# Computed variants of a minibinder against a dienelactone hydrolase domain

The target is a bacterial dienelactone hydrolase domain-containing protein.

Target sequence: MERDVPIVSGASAPSGTETFAVQWVNVVTPGEGTMLAAVARPSGAGPFPSVLLLHGSHGFAQEYVQLAQELAEGGLLAIAACWFQGGRGAGVRFITPIGCPEAPPMPEASSPEAMRTVDSLVQAARTLTGARPDRIGLFGHSRGGGAALTYSLQGGNVQAVVLNSTGYPTELSDLVSQAKAPMLMLHGTADSPDDGGSAATHVQMARDFEARLREGGKPVQAVYYEGGRHNSIFASLTQRHDEVQQILTFFHRYLHL

Starting binder sequence: MRVYPLLMEFEEYKVEIDGDTYYIVFKFFYYYDDDGNLFVQIVIVIADEDDNILSKKKEIIYL

Structure prediction before any mutation:
């Protein structure tokens, strides 16, 4: 069954975000709700490689828009999207939520629903003015990392994937042989359910998944932050700064700036 | 002109009251406006142990 092409149209800045230097858009694919997104654009002449940022279960937030802006300072056309309604439960205290009431409900990260949603956002990113449509990376935090990982492992056409504080349930190891895009794993050694994580986001799960990728000859880089928590990218300036530099170096290499 | 934080601070206080756990979170985001004036956005969040947000305040203060 062919899927409809998403429609990208202008949106008003959400209340309290008027000062962000981003373009607000709605991404609409029939049957998948309306996904609010912030587009951060590099200065200078395009075309630019693009990065789609997928938030975790805590929801879409100011902190993801700020991350998109930091990546745009590094020459990436960055899209932070509200790919599902969030703002409840584990980890919400670490973010400053941005409401997107027309977004779809939260899916399981590896579900067909999540894969359709991610694909819609990837296709939308290809259509953005200034985007190089054949150079798209994914960034995902937590549940958003699970979706980015699954999309890539199932043959999604993206060129590089960053996985922040992502869950690595053991069943994902069965898909390692299918990995094609290079991966950067960023993870705190103290990631736990107390910080908004889960059993699957425990650092040992990340170390085991990295080992499986290396044993399979798959391109992977990993940075483990000693004492880092599940949401330290949003709560530690030192860790955030290093993560941004790692992400920029990785995407510059594999998206060919 | 781009508007994003020059500096971010995050402080979390775990408080026990009558056997119940609460988190009090302070977030500070520092910006320059278009005229070069420094301001801070302060976000205060009170949550219970399940991350239900019980109270939230946002303030902007020019320095």
């Amino acid at each position: 069954m062919e899927r409809d092409v998403p429609i990208v149209s202008g949106a008003s800045a959400p209340s309290g975000t008027e000062t962000f230097a981003v373009q607000w858009v709605n991404v609409v694919t029939p049957g998948e709700g309306t996904m609010l997104a912030a587009v951060a654009r590099p200065s200078g002449a395009g075309p630019f490689p693009s990065v789609l940022l997928l938030h975790g279960s805590h929801g879409f937030a100011q902190e993801y828009v700020q991350l998109a802006q930091e990546l745009a300072e590094g020459g990436l056309l960055a899209i932070a999207a509200c790919w599902f309604q969030g703002g409840r439960g584990a980890g919400v205290r670490f973010i400053t939520p941005i409401g997107c009431p027309e977004a779809p409900p939260m899916p399981e990260a590896s579900s067909p629903e999540a894969m359709r949603t991610v694909d819609s956002l990837v296709q939308a990113a290809r259509t953005l003015t200034g985007a190089r449509p054949d150079r798209i990376g994914l960034f995902g935090h937590s549940r958003g990392g699970g979706a980015a990982l699954t999309y890539s492992l199932q043959g999604g056409n993206v060129q590089a994937v960053v996985l922040n504080s992502t869950g690595y349930p053991t069943e994902l190891s069965d898909l390692v042989s299918q990995a094609k895009a290079p991966m950067l794993m960023l993870h705190g050694t103290a990631d736990s359910p107390d910080d908004g994580g889960s059993a699957a986001t425990h650092v040992q799960m990340a170390r085991d998944f990295e080992a499986r990728l290396r044993e399979g000859g798959k391109p992977v880089q990993a940075v483990y932050y000693e004492g880092g928590r599940h949401n330290s990218i949003f709560a530690s300036l030192t860790q955030r700064h290093d993560e941004v530099q790692q992400i920029l170096t990785f995407f510059h290499r594999y998206l060919h700036l | 002109m781009r508007v994003y934080p020059l500096l971010m601070e995050f402080e979390e206080y775990k408080v026990e009251i009558d056997g119940d756990t609460y988190y009090i979170v302070f977030k500070f985001f520092y910006y320059y406006d278009d005229d070069g004036n420094l301001f801070v956005q302060i976000v205060i969040v009170i949550a219970d142990e399940d991350d239900n947000i019980l109270s939230k305040k946002k303030e902007i203060i020019y320095l």

Every structure here is modelled, and each effect on binding is a computational estimate drawn from how a structure prediction model rated the interface, not a measurement.

## Phenylalanine 10 to tyrosine

This variant changes phenylalanine 10 to tyrosine, on the binder's first strand. It is predicted to bind far more tightly than the starting design, and it becomes the working design. Phe10 lies against the target's Phe94 and Ala235, both in helices, and Tyr10 keeps both contacts. The new hydroxyl makes no recorded hydrogen bond, so the contacts at this position do not explain the gain. Nearby, the binder's Val3 gains backbone-to-backbone hydrogen bonds with the target's Thr19 and Ala21 while losing one to Gln69, and Arg2 now touches Ala21. These shifts may contribute.

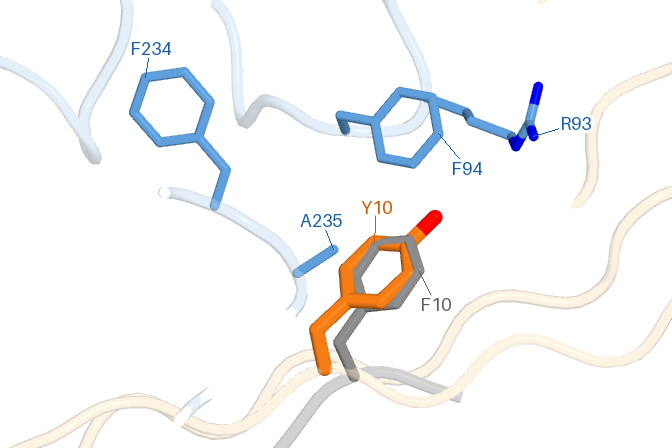
Close-up of phenylalanine 10 to tyrosine, with the old side chain gray, the new one orange, and the target's Arg93, Phe94, Phe234 and Ala235 blue. The close-ups each come from a single predicted structure, whose polar contacts are dashed; the description keeps to bonds found in a majority of the models.

## Lysine 27 to arginine, with phenylalanine 29 to glutamate

Two changes on the second strand are made together: lysine 27 to arginine and phenylalanine 29 to glutamate. Predicted binding is greatly reduced, and the working design stays as it was. In that design, Lys27 forms a salt bridge with the target's Glu63, and its side chain hydrogen-bonds to Thr96 and to the backbone of Arg93 and Ile95. Phe29 lies against Gln62, Glu63 and Gln66. The model finds no reliable placement for the variant, so its new contacts cannot be read. Arginine keeps the positive charge, whereas glutamate puts a negative charge near Glu63, a likely source of repulsion. Still, the pair was not separated, and neither change can be blamed alone.

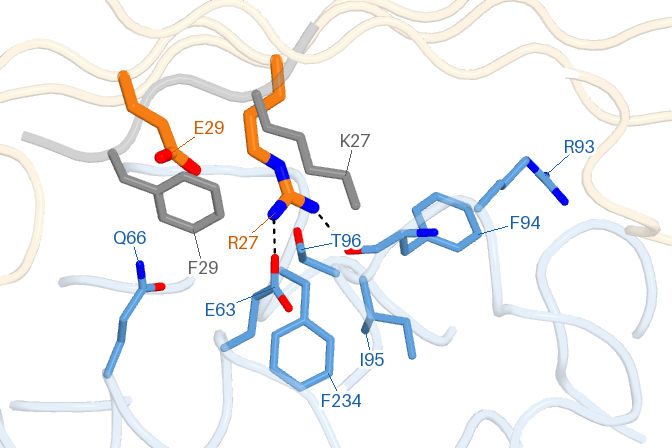
Close-up of lysine 27 to arginine and phenylalanine 29 to glutamate, with the target's Glu63, Gln66, Arg93, Phe94, Ile95, Thr96 and Phe234.

## Isoleucine 53 to methionine

Here isoleucine 53, in a binder loop, becomes methionine. The variant scores below the working design, which is kept. Ile53 sits against the target's Val92, and the longer Met53 keeps that contact and adds Pro97. Other binder residues also pick up contacts: Glu12 with Arg93, Val43 with Thr96, and Lys56 with the backbone of Pro97. At the other end of the interface, however, Val3 loses its backbone hydrogen bonds with Thr19 and Ala21, and Tyr4 loses Ala21. Those losses may outweigh the local gains, which shows that a larger side chain with more neighbors is not automatically an improvement.

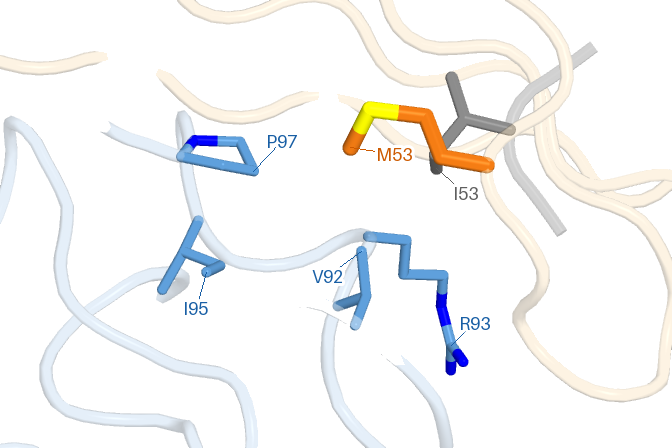
Close-up of isoleucine 53 to methionine, with the target's Val92, Arg93, Ile95 and Pro97.

## Glutamate 12 to leucine

Glutamate 12, on the first strand, is changed to leucine. The variant is predicted to bind far more weakly, so the working design does not change. Glu12 forms salt bridges with two target arginines, Arg93 and Arg229. Leucine is similar in size but uncharged, so it cannot replace them. The variant has no dependable predicted pose, and the loss of charge pairing is the probable reason.

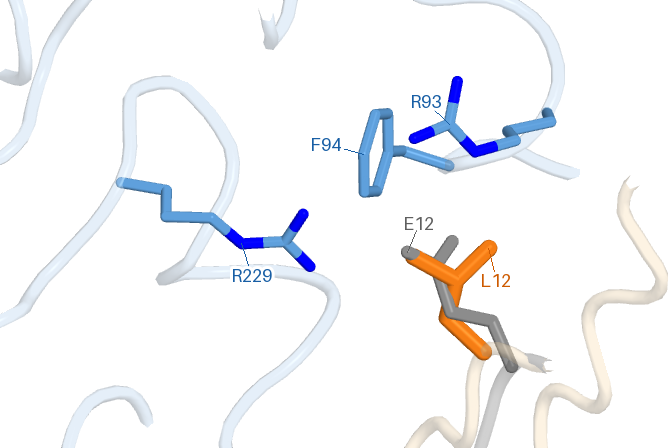
Close-up of glutamate 12 to leucine, the variant laid onto the earlier design's pose, with the target's Arg93, Phe94 and Arg229.

## Valine 3 to alanine

This variant trims valine 3, in the loop before the first strand, to alanine. It underperforms the working design in silico and is not carried forward. Val3 touches the target's Thr19 and Phe20 and shares backbone hydrogen bonds with Thr19 and Ala21. With Ala3, only the backbone bonding to Thr19 remains. Elsewhere, Met8 loses its contact with Arg240. Alanine's smaller side chain offers less surface to bury, which may account for part of the drop.

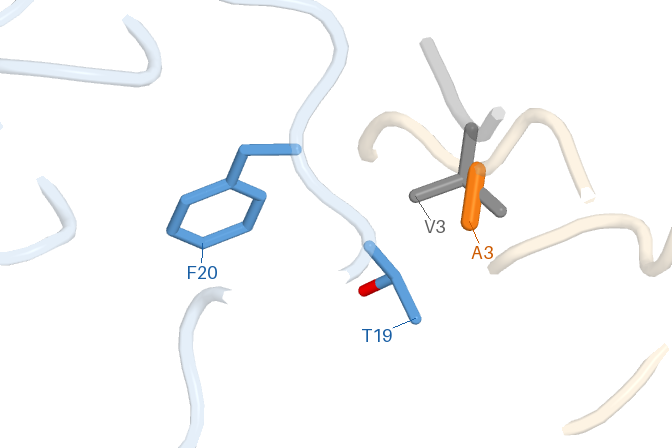
Close-up of valine 3 to alanine, with the target's Thr19 and Phe20.

## Glutamate 12 to alanine

Glutamate 12 is tested again, this time as alanine. The change is expected to hurt binding badly, and the working design stands. Alanine removes both the charge and most of the side chain, leaving nothing to pair with the target's Arg93 and Arg229. As with leucine, the model cannot place the variant with confidence. The two results together suggest that the missing negative charge matters, whether or not the replacement is bulky.

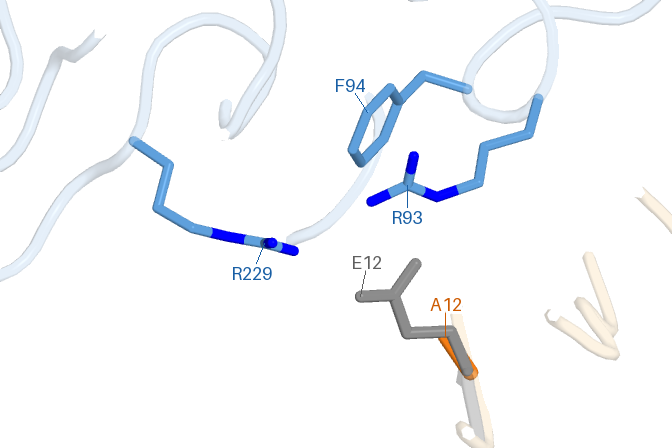
Close-up of glutamate 12 to alanine, the variant laid onto the earlier design's pose, with the target's Arg93, Phe94 and Arg229.

## Valine 3 to isoleucine, with lysine 27 to glycine

This variant combines valine 3 to isoleucine in the loop with lysine 27 to glycine on the second strand. Predicted binding falls far below that of the working design, which is retained. Isoleucine is only slightly larger than valine and equally nonpolar. Glycine, by contrast, has no side chain with which to keep Lys27's salt bridge to Glu63 or its hydrogen bonds around Arg93, Ile95 and Thr96. That makes the glycine a plausible main cause, but the changes were made together and the variant's pose is too uncertain to settle the matter.

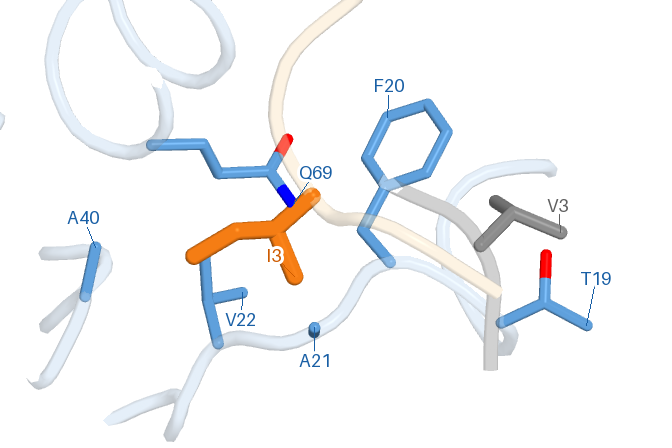
Close-up of valine 3 to isoleucine, the variant laid onto the earlier design's pose, with the target's Thr19, Phe20, Ala21, Val22, Ala40 and Gln69.

## Valine 3 to alanine, with leucine 38 to glutamate

Alanine returns at position 3, now joined by leucine 38 to glutamate on the third strand. This pair outperforms the working design in silico and replaces it, so later variants start with Ala3 and Glu38. Ala3 keeps the backbone hydrogen bonds with the target's Thr19 and Ala21, stays against Thr19 and Phe20, and gains a backbone hydrogen bond to Gln69. Glu9 also reaches Leu237, while Phe29 loses Gln66. Neither Leu38 nor Glu38 has a lasting contact with the target, so the interface does not show how residue 38 might help. Alanine 3 alone scored worse, yet glutamate 38 was never tried alone; the improvement belongs to the pair.

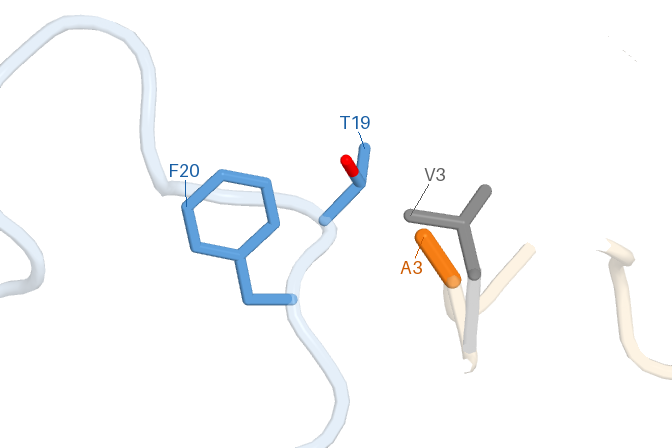
Close-up of valine 3 to alanine, with the target's Thr19 and Phe20.

## Alanine 3 to tyrosine

Alanine 3 is enlarged to tyrosine. Predicted binding is essentially unchanged, and the working design keeps its alanine. Tyr3 preserves the backbone hydrogen bonds with Thr19 and Ala21 and the one to Gln69. Its side chain touches Thr19 but not Phe20, and Glu9 loses Leu237. The loop evidently tolerates a large aromatic residue in the model, perhaps because the backbone bonding survives.

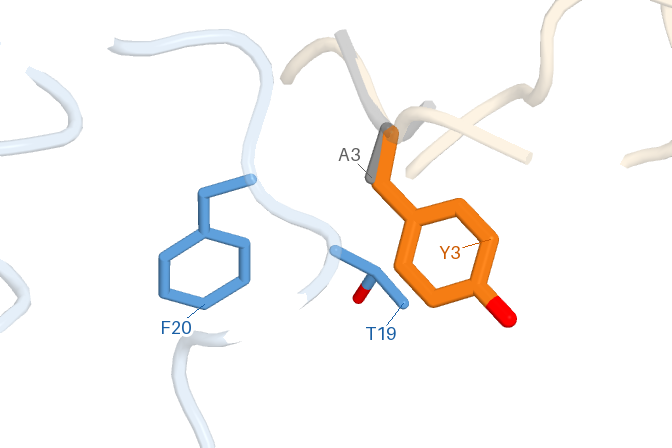
Close-up of alanine 3 to tyrosine, with the target's Thr19 and Phe20.

## Aspartate 51 to arginine

Aspartate 51, in a binder loop, becomes arginine. The variant is predicted to bind far more weakly, and the working design remains in place. Asp51 forms a salt bridge with the target's Arg93, touches Ala90, and hydrogen-bonds through its side chain to the backbone of Gly91 and Val92. Arginine reverses the charge, so attraction to Arg93 would become repulsion. That is a likely reason the model no longer finds a trustworthy pose.

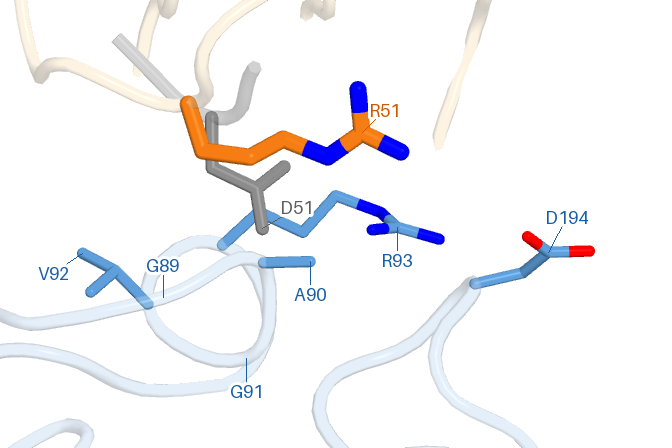
Close-up of aspartate 51 to arginine, with the target's Gly89, Ala90, Gly91, Val92, Arg93 and Asp194.

## Alanine 3 to serine, with lysine 56 to glutamate

Two distant changes are combined: alanine 3 to serine in the loop and lysine 56 to glutamate on the fourth strand. The variant scores far below the working design and is set aside. Ser3 makes only slight contact with the target's Thr19 and Ala21, and the backbone hydrogen bonds seen with Ala3 are gone. Tyr4 moves away from Ala21 toward Gln69 and Glu73. Residue 56 grazes Thr96 and Pro97 both before and after. The visible disturbance is around position 3, but the reversed charge at 56 could also matter, so the blame stays shared.

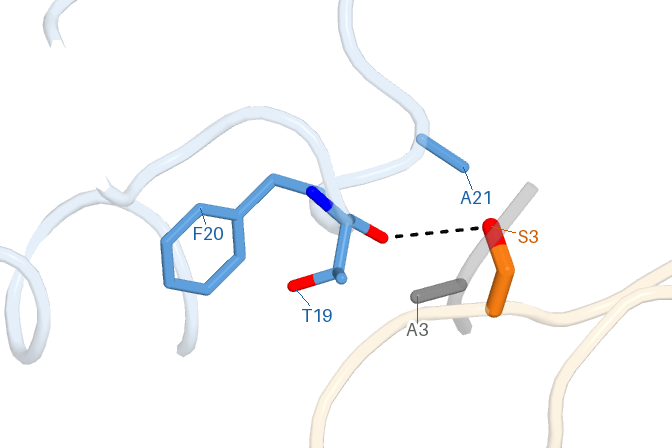
Close-up of alanine 3 to serine, with the target's Thr19, Phe20 and Ala21.

## Glutamate 12 to phenylalanine

Glutamate 12 is replaced by phenylalanine. This change too is expected to hurt greatly, leaving the working design untouched. The aromatic ring is large and nonpolar, but it carries no negative charge to answer Arg93 and Arg229. No firm pose emerges. The lost salt bridges again offer the simplest explanation.

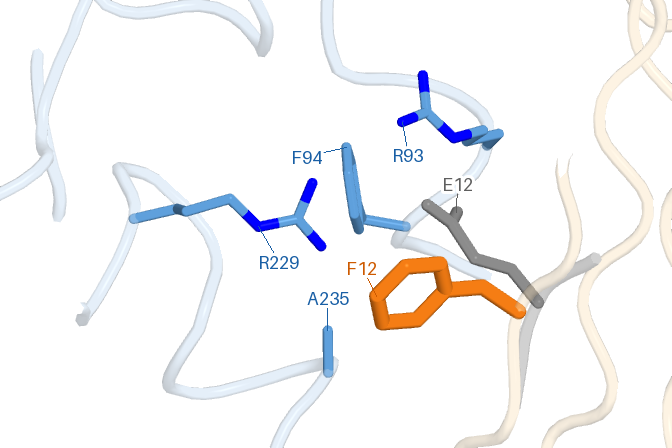
Close-up of glutamate 12 to phenylalanine, the variant laid onto the earlier design's pose, with the target's Arg93, Phe94, Arg229 and Ala235.

## Isoleucine 61 to valine

Isoleucine 61, on the fourth strand, is shortened to valine. The variant scores about level with the working design and is not adopted. Neither side chain has a lasting contact with the target. A small trim between two similar nonpolar residues away from the interface would be expected to matter little.

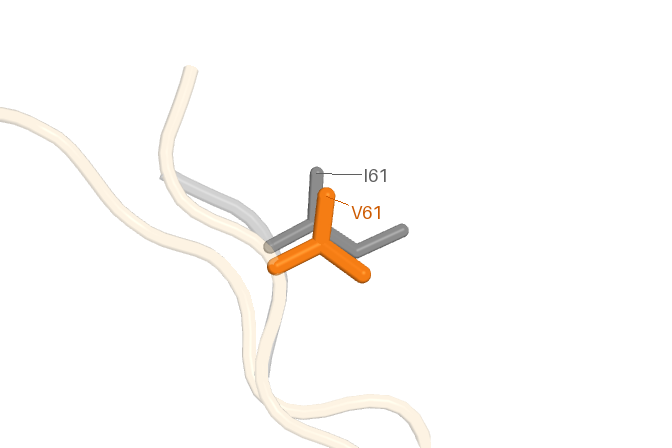
Close-up of isoleucine 61 to valine, with no target residue close enough to be drawn.

## Alanine 3 to glutamate

Alanine 3 is changed to glutamate, with nothing else altered. Predicted binding is reduced by a large margin, and the working design is kept. Glu3 only brushes the target's Thr19, having lost the backbone hydrogen bonds and the contact with Phe20. Tyr4 again turns to Gln69 and Glu73, this time gaining a hydrogen bond to Glu73, but this does not rescue the score. A charged side chain probably suits this spot poorly, where alanine lay beside the nonpolar Phe20.

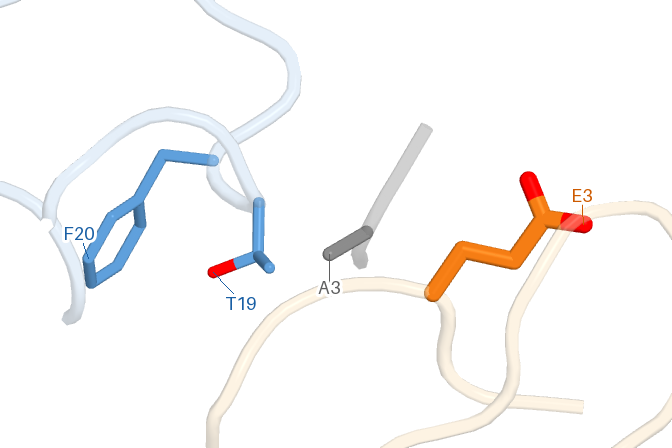
Close-up of alanine 3 to glutamate, with the target's Thr19 and Phe20.

## Alanine 3 to proline

Alanine 3 is replaced by proline. The variant is predicted to bind far more weakly than the working design, which therefore stays. Pro3 keeps no lasting contact with the target, and Pro5 loses Gln69 and Glu70, while Tyr4 gains Gln69 and Glu73. Proline is nonpolar, but its ring stiffens the chain and limits backbone hydrogen bonding, a likely handicap where alanine relied on it.

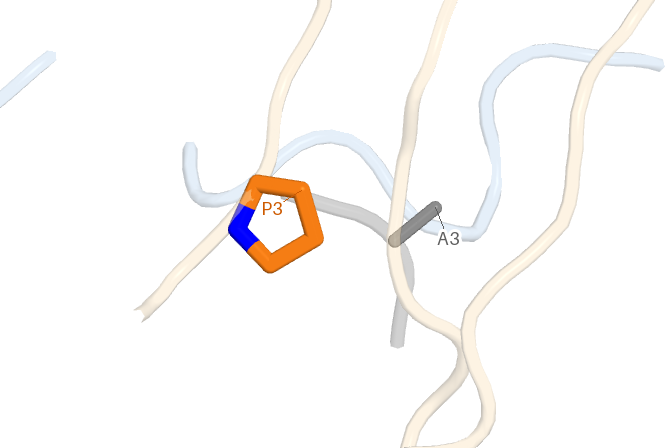
Close-up of alanine 3 to proline, the old binder laid onto the new pose, with no target residue close enough to be drawn.

## Alanine 47 to serine

Alanine 47, on the third strand, becomes serine. The variant falls far below the working design in silico and is not carried forward. Both residues touch the target's Arg93 only lightly. Glu9 loses Leu237, and Asp51 loses its hydrogen bond to the backbone of Val92. Those changes seem modest beside so large a drop, and the contacts do not fully explain it.

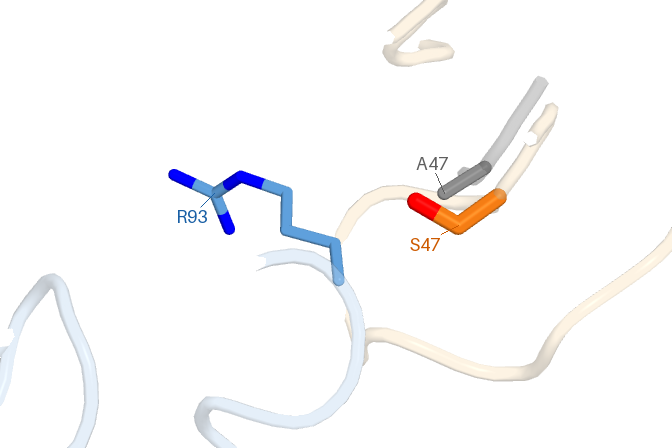
Close-up of alanine 47 to serine, with the target's Arg93.

## Aspartate 51 to glycine, with isoleucine 53 to tryptophan

Two changes share one loop: aspartate 51 to glycine and isoleucine 53 to tryptophan. Predicted binding is about the same, and the working design is left as it is. Gly51 gives up the salt bridge with the target's Arg93 and the side-chain hydrogen bonds, leaving slight contact with Gly89, Ala90 and Val92. Trp53 trades Val92 for Thr96 and Pro97. The large aromatic surface may compensate for the lost charge pairing, though only separate variants could confirm it.

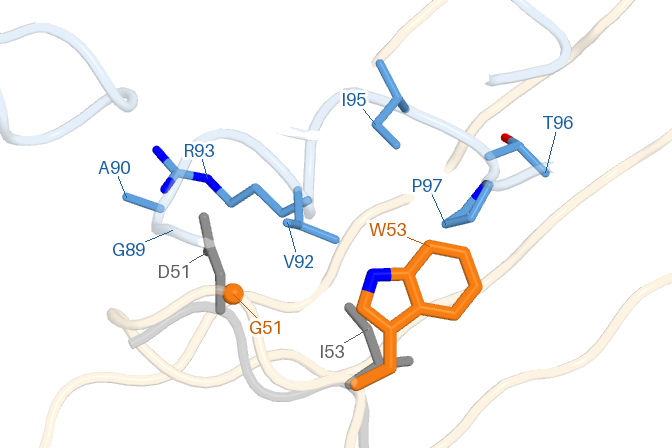
Close-up of aspartate 51 to glycine and isoleucine 53 to tryptophan, with the target's Gly89, Ala90, Val92, Arg93, Ile95, Thr96 and Pro97.

## Glutamate 12 to arginine, with tyrosine 30 to valine

Glutamate 12 to arginine, on the first strand, is paired with tyrosine 30 to valine on the second. The variant is expected to bind far more weakly, and the working design is unchanged. Arg12 would place a positive charge near the target's Arg93 and Arg229, where repulsion is likely. Tyr30 had only a light contact with Gln66, but its share in the loss cannot be isolated, and the pose is unreliable.

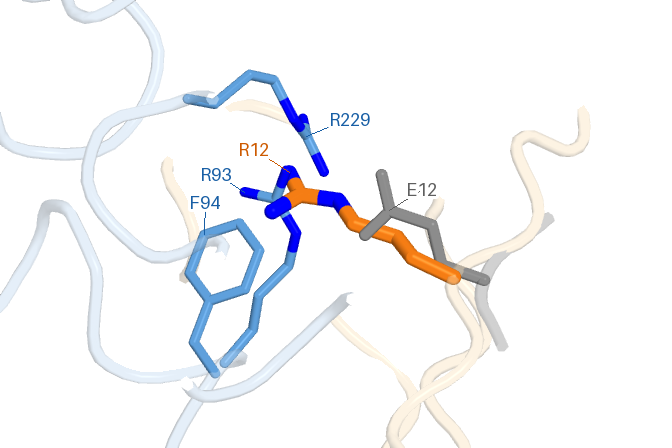
Close-up of glutamate 12 to arginine, the variant laid onto the earlier design's pose, with the target's Arg93, Phe94 and Arg229.

## The best design overall

The best design carries Ala3, Tyr10 and Glu38, and is predicted to bind far more tightly than the starting design.

Final binder sequence: MRAYPLLMEYEEYKVEIDGDTYYIVFKFFYYYDDDGNEFVQIVIVIADEDDNILSKKKEIIYL

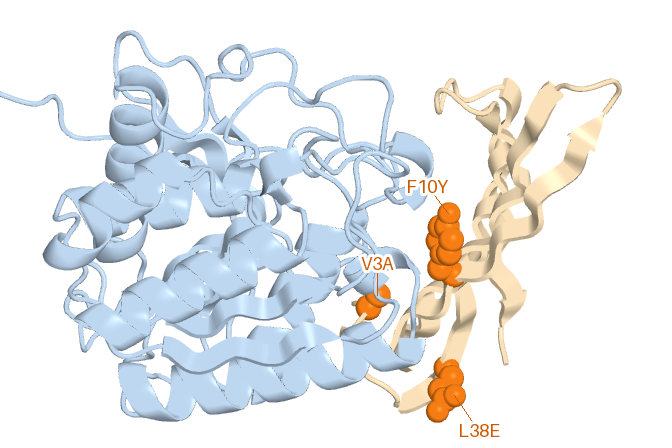
The whole final complex, with the target pale blue, the binder pale orange, and the side chains that differ from the start shown as orange spheres.

## What this target wants from a binder

The predictions most consistently favor a negative charge at position 12, facing the target's Arg93 and Arg229. Leucine, alanine and phenylalanine each scored far worse there, as did arginine in a paired variant. At position 51, aspartate suits Arg93 and arginine is strongly disfavored, but glycine was tolerated alongside Trp53, so the acid may not be indispensable.

Position 3 favors a residue that preserves backbone hydrogen bonding with Thr19 and Ala21. Alanine and tyrosine do so in the current design; glutamate and proline do not, and serine failed in a pair. Alanine's benefit appeared only together with Glu38, whose own role remains open.

Tyrosine is favored over phenylalanine at position 10, beside Phe94 and Ala235. Lysine 27 appears well matched to Glu63 and the neighboring loop, although both variants that altered it carried a second change. Position 53 favors isoleucine over methionine, with tryptophan possible when glycine is at 51. Alanine is preferred to serine at position 47, for reasons the contacts leave unclear.

Overall, the predictions favor acids facing the target's arginines, a positive charge facing Glu63, and an intact backbone connection at the Thr19 to Ala21 loop. They advise against positive charges near Arg93, and against assuming that extra bulk or extra contacts will improve the whole interface.